# Design review of a minibinder against PHOSPHO2

The target was pyridoxal phosphate phosphatase PHOSPHO2 from Rhizoctonia solani.

Target sequence: MTGTNSLLVVYDFDWSMVDQDTDRYVLEVLSPKLRRKLEDGEGKMEWTDLLAGVMHDLHNEGATRAQIEHALVTLPYHPAMIRAVKALKAANSPKTTFLCLSASNHVYIRTILAHNGLSDLFADIVTNKAEWHGDRLDLKRHIGPDDPPHNCNIGCSPNLCKGSELTSFLARCGETYDRIMYVGDGSNDLCPSIRLSENDVVLCRRDRALERRIKANPGRLKATVKYWEGAWEIEEYFKSLIRS

Starting binder sequence: MSIYDELLELLEEQMKRIDRAKAWHRARYGKDGSSPEVNEAFDELLSVAMRLYNIVARLKDAE

In silico complex, binder last:
Amino acid sequence: MTGTNSLLVVYDFDWSMVDQDTDRYVLEVLSPKLRRKLEDGEGKMEWTDLLAGVMHDLHNEGATRAQIEHALVTLPYHPAMIRAVKALKAANSPKTTFLCLSASNHVYIRTILAHNGLSDLFADIVTNKAEWHGDRLDLKRHIGPDDPPHNCNIGCSPNLCKGSELTSFLARCGETYDRIMYVGDGSNDLCPSIRLSENDVVLCRRDRALERRIKANPGRLKATVKYWEGAWEIEEYFKSLIRS
Amino acid sequence: MSIYDELLELLEEQMKRIDRAKAWHRARYGKDGSSPEVNEAFDELLSVAMRLYNIVARLKDAE
Repeated sequence: MTGTNSLLVVYDFDWSMVDQDTDRYVLEVLSPKLRRKLEDGEGKMEWTDLLAGVMHDLHNEGATRAQIEHALVTLPYHPAMIRAVKALKAANSPKTTFLCLSASNHVYIRTILAHNGLSDLFADIVTNKAEWHGDRLDLKRHIGPDDPPHNCNIGCSPNLCKGSELTSFLARCGETYDRIMYVGDGSNDLCPSIRLSENDVVLCRRDRALERRIKANPGRLKATVKYWEGAWEIEEYFKSLIRS
Repeated sequence: MSIYDELLELLEEQMKRIDRAKAWHRARYGKDGSSPEVNEAFDELLSVAMRLYNIVARLKDAE
């Protein structure tokens, strides 16, 4: 492990950092009717635009900011994942930087992180825009319809290409990392995974879209793929990297 | 060890047992273990255990 002194860990948020889909969970708790509206619209319009409309509907039903924040802090997360990132962040060797790339939104992610004592975990969080206007949460795409498109050719949604954002982060941080590790579960995690090199690792959650896409695209990844199901596997792996 | 510490340990053990059961089911029944309904059932059981864990942890911190 003498060759791994600086580490970049890139996290997908939903079904990776936490054990839930944040967009669906908030509605499941606060308005099952609007949860169904979100489901009925899936695939018929851009997801962030759909959710933005649904969050306006939630406000019109009388949901308050406090109720939305309470739903977020009661969201299921696995204590082993929290221990894993805290242990690796605190280690002197390797020196670890964390990046979050997510199709959720800034308010959801920052609220959940703050509740778990993780406000300072990520060097950057690249996700959809979110802003409180009283009790109403306004959402906007990371890449709006009037912004230059990301031009991804492997099927990233218009609002965000995680692969392009990883490349942009590496360009602006001015540091090279001995290893990049990508933790993800979803279809949109393939693009950043393809950009990794032979010394890098993809920590792919089993039985979800990322695994299916990796197996459908043999030979596209240079990085080693390690499969996981439970957060204990991530905790064991991260702790095995720590040199005291 | 407080009663909250005992509960947190049991809930984490419950989460491990649910995860192992899901893995065992996948290994033994491959095609059946890949169904969306079975995967959702294991995820729901695990979600409840995690939510209970989080509640007990908050109760301990509030003490």

Every structure described here, and every gain, loss or lack of effect, was computed rather than measured.

## 1. E12H

E12H, in the binder's first helix, was predicted to bind far worse than the starting design. E12 had formed a salt bridge with target R83, and had both hydrogen-bonded to and rested against target W232. The histidine mutant could not be placed on the target with confidence. Histidine is mostly uncharged at neutral pH, so losing the negative partner for R83 was a likely cause. E12 was retained.

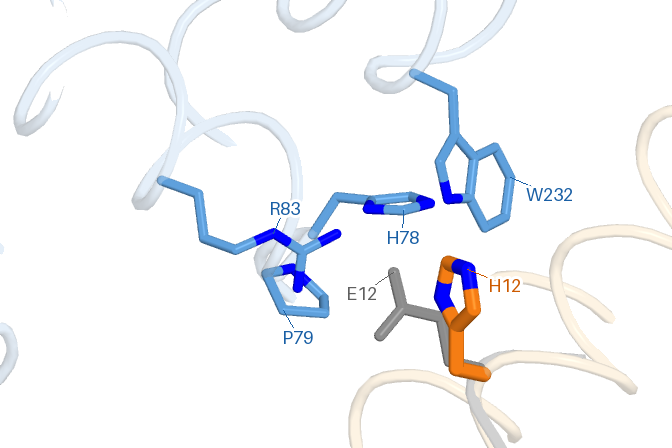
E12H is shown with the mutant laid onto the earlier design's pose, the old side chain in gray, the new one in orange, and target H78, P79, R83 and W232 in blue. Throughout, dashed lines are the polar contacts of just the one model drawn; only those that persist from model to model count as bonds in the text.

## 2. N54Q

Computed binding stayed about level with N54Q, in the second helix. N54 had hydrogen-bonded to the backbone of target L75 and to target Y77, against which it also packed. Glutamine, which carries the same amide one carbon farther out, kept only the L75 bond, and binder R51 lost its contact with target P76. These losses brought no evident penalty, but the change offered no gain and was not kept.

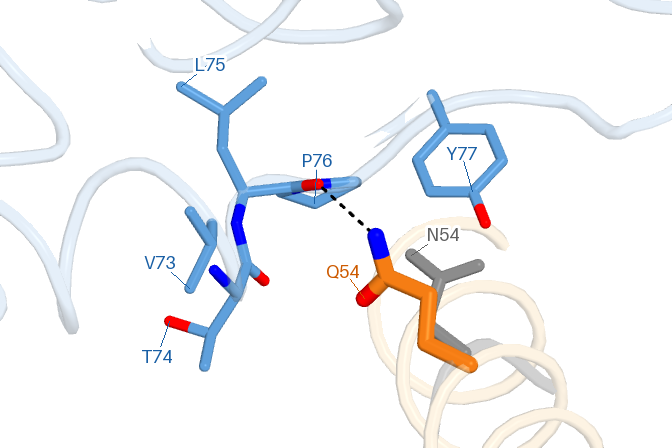
N54Q is shown with target V73, T74, L75, P76 and Y77.

## 3. A21G

A21G, in the first helix, made little difference to predicted binding. Neither residue had a steady contact with the target, which probably explained the tolerance. Elsewhere, binder E12 and K22 stopped packing against target W232 and E229, respectively, and binder N54 lost its bond to target L75. E12 also came near the like charge of target E235. The outcome did not reflect these shifts, and the starting design remained in place.

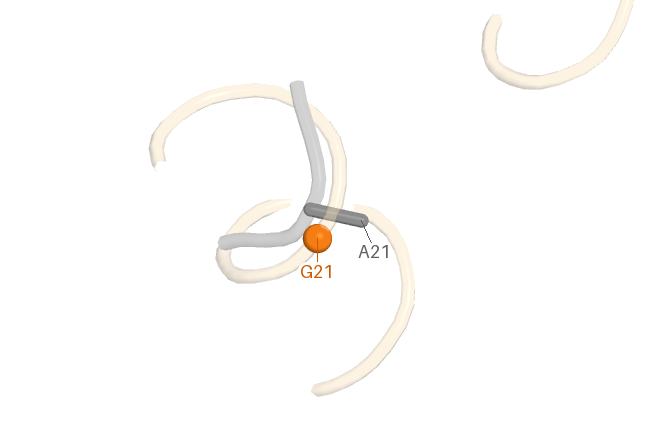
A21G is shown with no target residue close enough to be drawn.

## 4. K22Y

The first-helix change K22Y was predicted to diminish binding. K22 had lain against target E229 and formed a salt bridge with it, whereas the mutant had no reliable modelled pose. Tyrosine can supply packing surface but no positive charge, which suggested that the ion pair was what mattered. The lysine stayed.

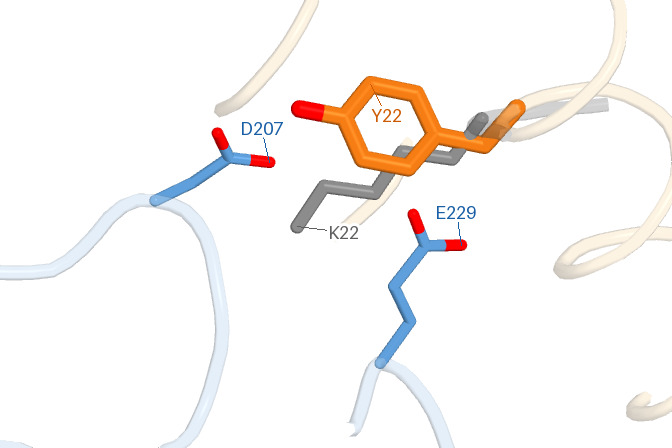
K22Y is shown with target D207 and E229.

## 5. D19P

D19P made the design a poorer predicted binder. Binder D19 had sat near the like charge of target E233, so removing it might have relieved a repulsion, yet no dependable complex emerged. Proline lacks the backbone hydrogen that a helix needs, and it may have distorted the first helix between binder M15 and K22, both of which touched the target. The change was dropped.

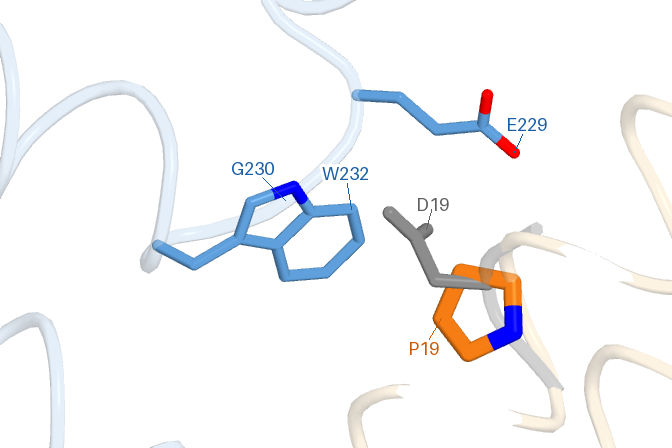
D19P is shown with target E229, G230 and W232.

## 6. Y53W

Y53W, in the second helix, was predicted to boost binding. Tyrosine had packed against target P79 alone, while tryptophan reached target Y77 as well. The larger ring plausibly covered more of this loop, where proline offers a good surface for an aromatic face. Binder E12 also gained contact with P79, although it and binder K16 stopped packing against target W232. This mutant became the best design so far.

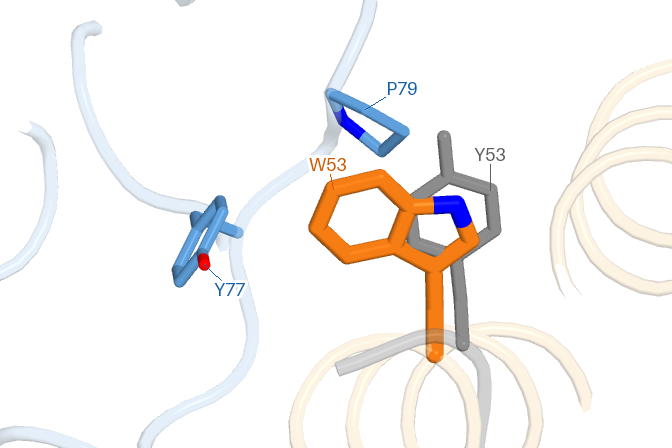
Y53W is shown with target Y77 and P79.

## 7. S47G

Added to the Y53W design, S47G left computed binding essentially unchanged. Serine at this second-helix position had only grazed target P76, and glycine did the same. The hydroxyl therefore seemed to contribute little to the interface. The change was not carried forward.

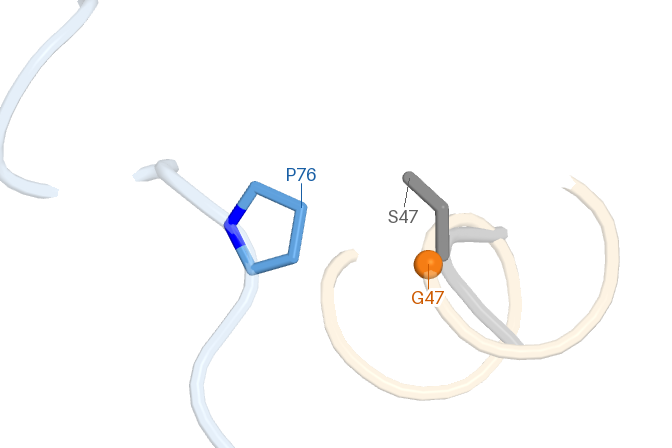
S47G is shown with target P76.

## 8. N54W

The N54W mutant was predicted to bind about as well as the best design so far. In place of asparagine's contacts with target L75 and Y77, tryptophan hydrogen-bonded to the Y77 backbone and lay against target P79 and I82. Binder K16 regained target W232, but binder W53 lost Y77 and binder R58 lost target H115. The gains and losses may have cancelled, and the change was set aside.

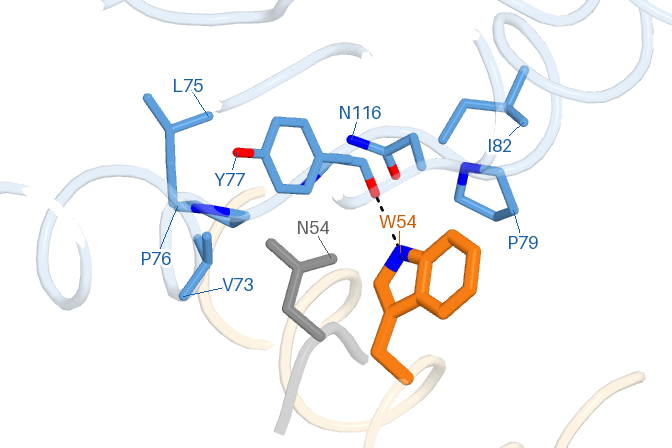
N54W is shown with target V73, L75, P76, Y77, P79, I82 and N116.

## 9. N54F

Computed binding went down with N54F. Where asparagine had bonded to target L75 and Y77, the mutant yielded no trustworthy pose. Bulk alone was an unlikely cause, since the larger tryptophan had been tolerated. Asparagine, glutamine and tryptophan can all donate a side-chain hydrogen bond and phenylalanine cannot, so this stretch of target backbone appeared to favor a donor. The Y53W design stood.

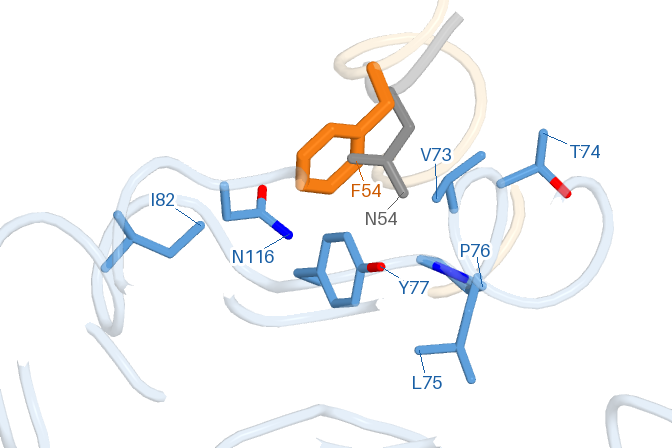
N54F is shown with target V73, T74, L75, P76, Y77, I82 and N116.

## 10. M15W

M15W, in the binder's first helix, was predicted to destabilize the complex severely. Methionine had nestled against target H78 and P79, and with tryptophan the binder's placement became uncertain. A rigid double ring probably could not fit where the slender, flexible chain had lain. M15 was kept.

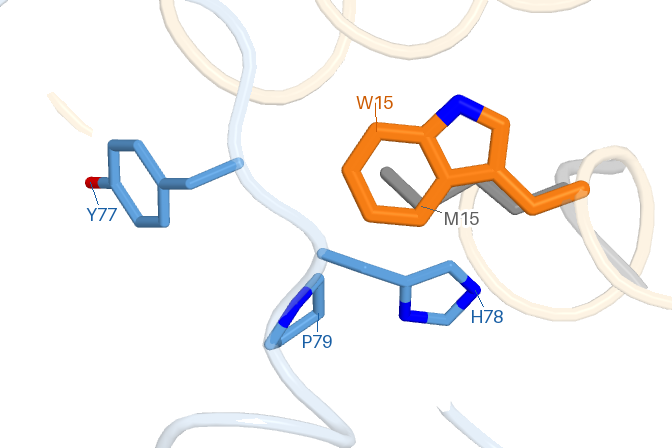
M15W is shown with target Y77, H78 and P79.

## 11. N54Q with W53 present

N54Q, this time made in the Y53W design, gave a far better predicted binder. Glutamine kept the hydrogen bond to the target L75 backbone and the packing against target Y77, while giving up the hydrogen bond to Y77. Binder K16 regained contact with target W232, and binder R58 lost contact with target H115.

These contacts did not account for so large a gain. The same change had been neutral beside binder Y53, where glutamine did not pack against Y77, so the neighboring tryptophan may have helped the longer side chain settle against the loop. Y53W+N54Q became the best design so far.

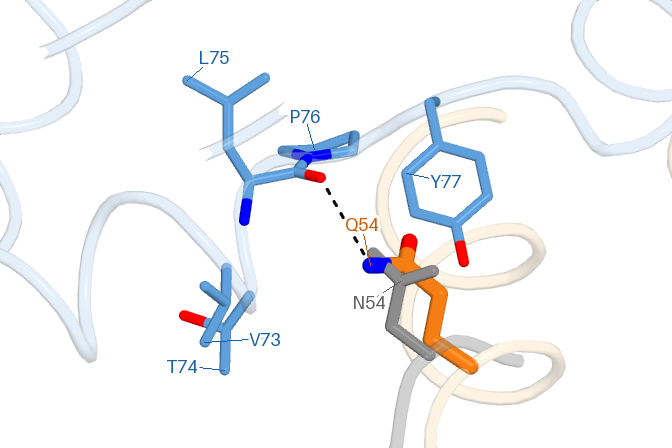
N54Q is shown among target V73, T74, L75, P76 and Y77.

## 12. K22N

Against Y53W+N54Q, computed binding fell steeply with K22N. Lysine had still provided packing and a salt bridge at target E229, and no convincing pose was found without it. Asparagine is polar but short and neutral, so it presumably lacked both the reach and the charge. The change was discarded.

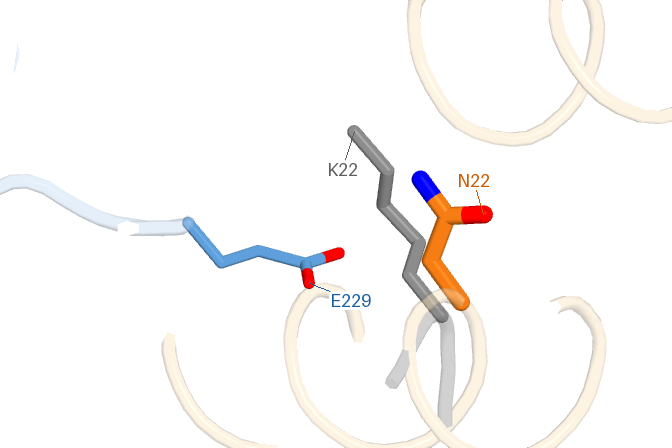
K22N is shown with target E229.

## 13. K22E

K22E was predicted to bind much worse than the best design so far. It replaced the positive partner of target E229 with a potentially repulsive acid, and the binding mode was left unresolved. Aromatic, neutral polar and acidic replacements had now all done worse, pointing to the missing positive charge as their shared defect. K22 again stayed.

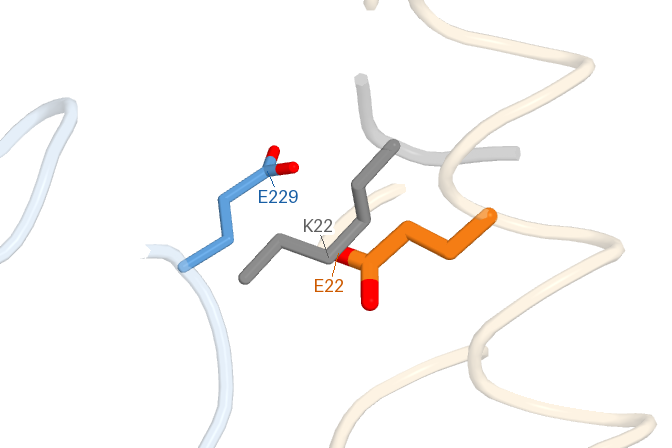
K22E is shown with target E229.

## 14. R51I

The second-helix change R51I was predicted to diminish binding. Isoleucine rested on target P76 just as arginine had, and binder S47 even gained packing there, so the contacts did not explain the decline. Arginine's length or charge may have suited the site better than a short, branched hydrophobic group. R51 was retained.

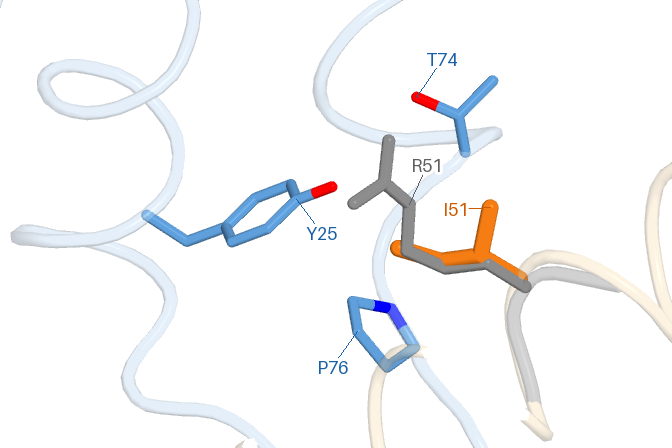
R51I is shown with target Y25, T74 and P76.

## 15. W53Q

W53Q produced a far poorer predicted binder. In the best design so far, W53 lay against target P79, whereas the glutamine mutant could not be positioned reliably. A flexible polar amide was probably a poor substitute for a broad ring over the nonpolar proline. The change was not adopted.

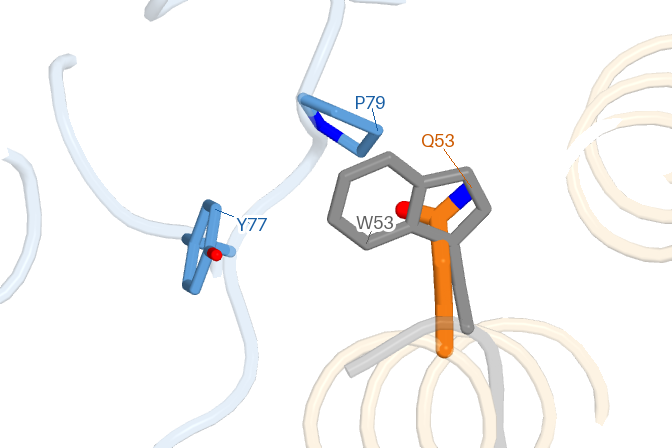
W53Q is shown with target Y77 and P79.

## 16. W53F

Computed binding went down sharply with W53F. Phenylalanine still touched target P79, and binder Q54 gained contact with target T74. However, binder R51 left target P76, and binder D19 lost a hydrogen bond that it had by then formed with target W232. Since tyrosine had also been inferior to tryptophan, an aromatic ring alone seemed insufficient, and the larger indole may have helped seat both helices. W53 remained.

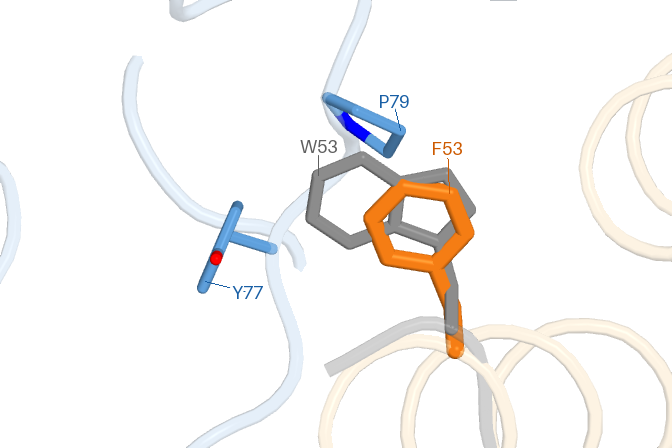
W53F is shown with target Y77 and P79.

## 17. M50I

M50I, in the second helix, was predicted to stabilize the complex. Isoleucine touched the same target residues as methionine: D19, P76, Y77 and H78. Binder K22 gained packing against target D207, while binder Q54 lost its packing against Y77. The contacts gave no clear explanation, though a less flexible side chain may have filled the same site while giving up less freedom on binding. The change was kept.

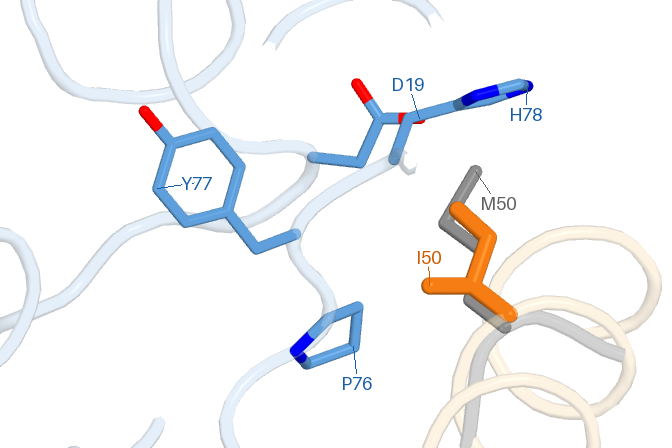
M50I is shown with target D19, P76, Y77 and H78.

## The resulting design

The best design overall was M50I+Y53W+N54Q. It was a far better predicted binder than the starting design, and its interface was modelled with confidence.

Final binder sequence: MSIYDELLELLEEQMKRIDRAKAWHRARYGKDGSSPEVNEAFDELLSVAIRLWQIVARLKDAE

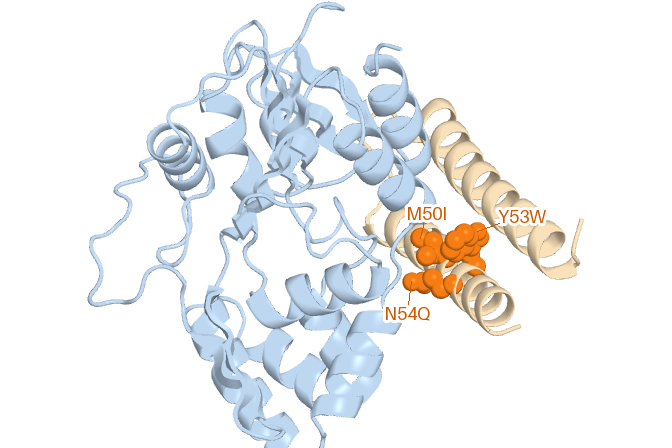
The whole final complex is shown with the target in pale blue, the binder in pale orange, and the side chains that differ from the start as orange spheres.

## What this target wants from a binder

The predictions favored closely fitted, mostly nonpolar packing along the target loop from L75 to P79, which all the retained changes faced. On the binder, this meant isoleucine over methionine at position 50, tryptophan at 53, and methionine over tryptophan at 15. Arginine was preferred to isoleucine at 51. Position 54 favored a hydrogen-bond donor for the target backbone, with glutamine pulling ahead only once W53 was present, so a neutral change proved worth retesting after its neighbor had changed.

Around that loop, the predictions favored complementary charges, with an acid at binder position 12 for target R83 and a lysine at 22 for target E229. The final model also paired binder R26 with target D207 and E229, and binder D43 with target R208, while binder K16 and D19 met target W232. Positions 16, 26 and 43 were never varied, so their importance remained untested.

The predictions argued against removing or reversing the charge at binder position 22, losing the acid at 12, putting proline at 19, crowding 15, shrinking 53, or placing a side chain with no donor at 54. Glycine was tolerated at 21 and 47 but brought no predicted benefit.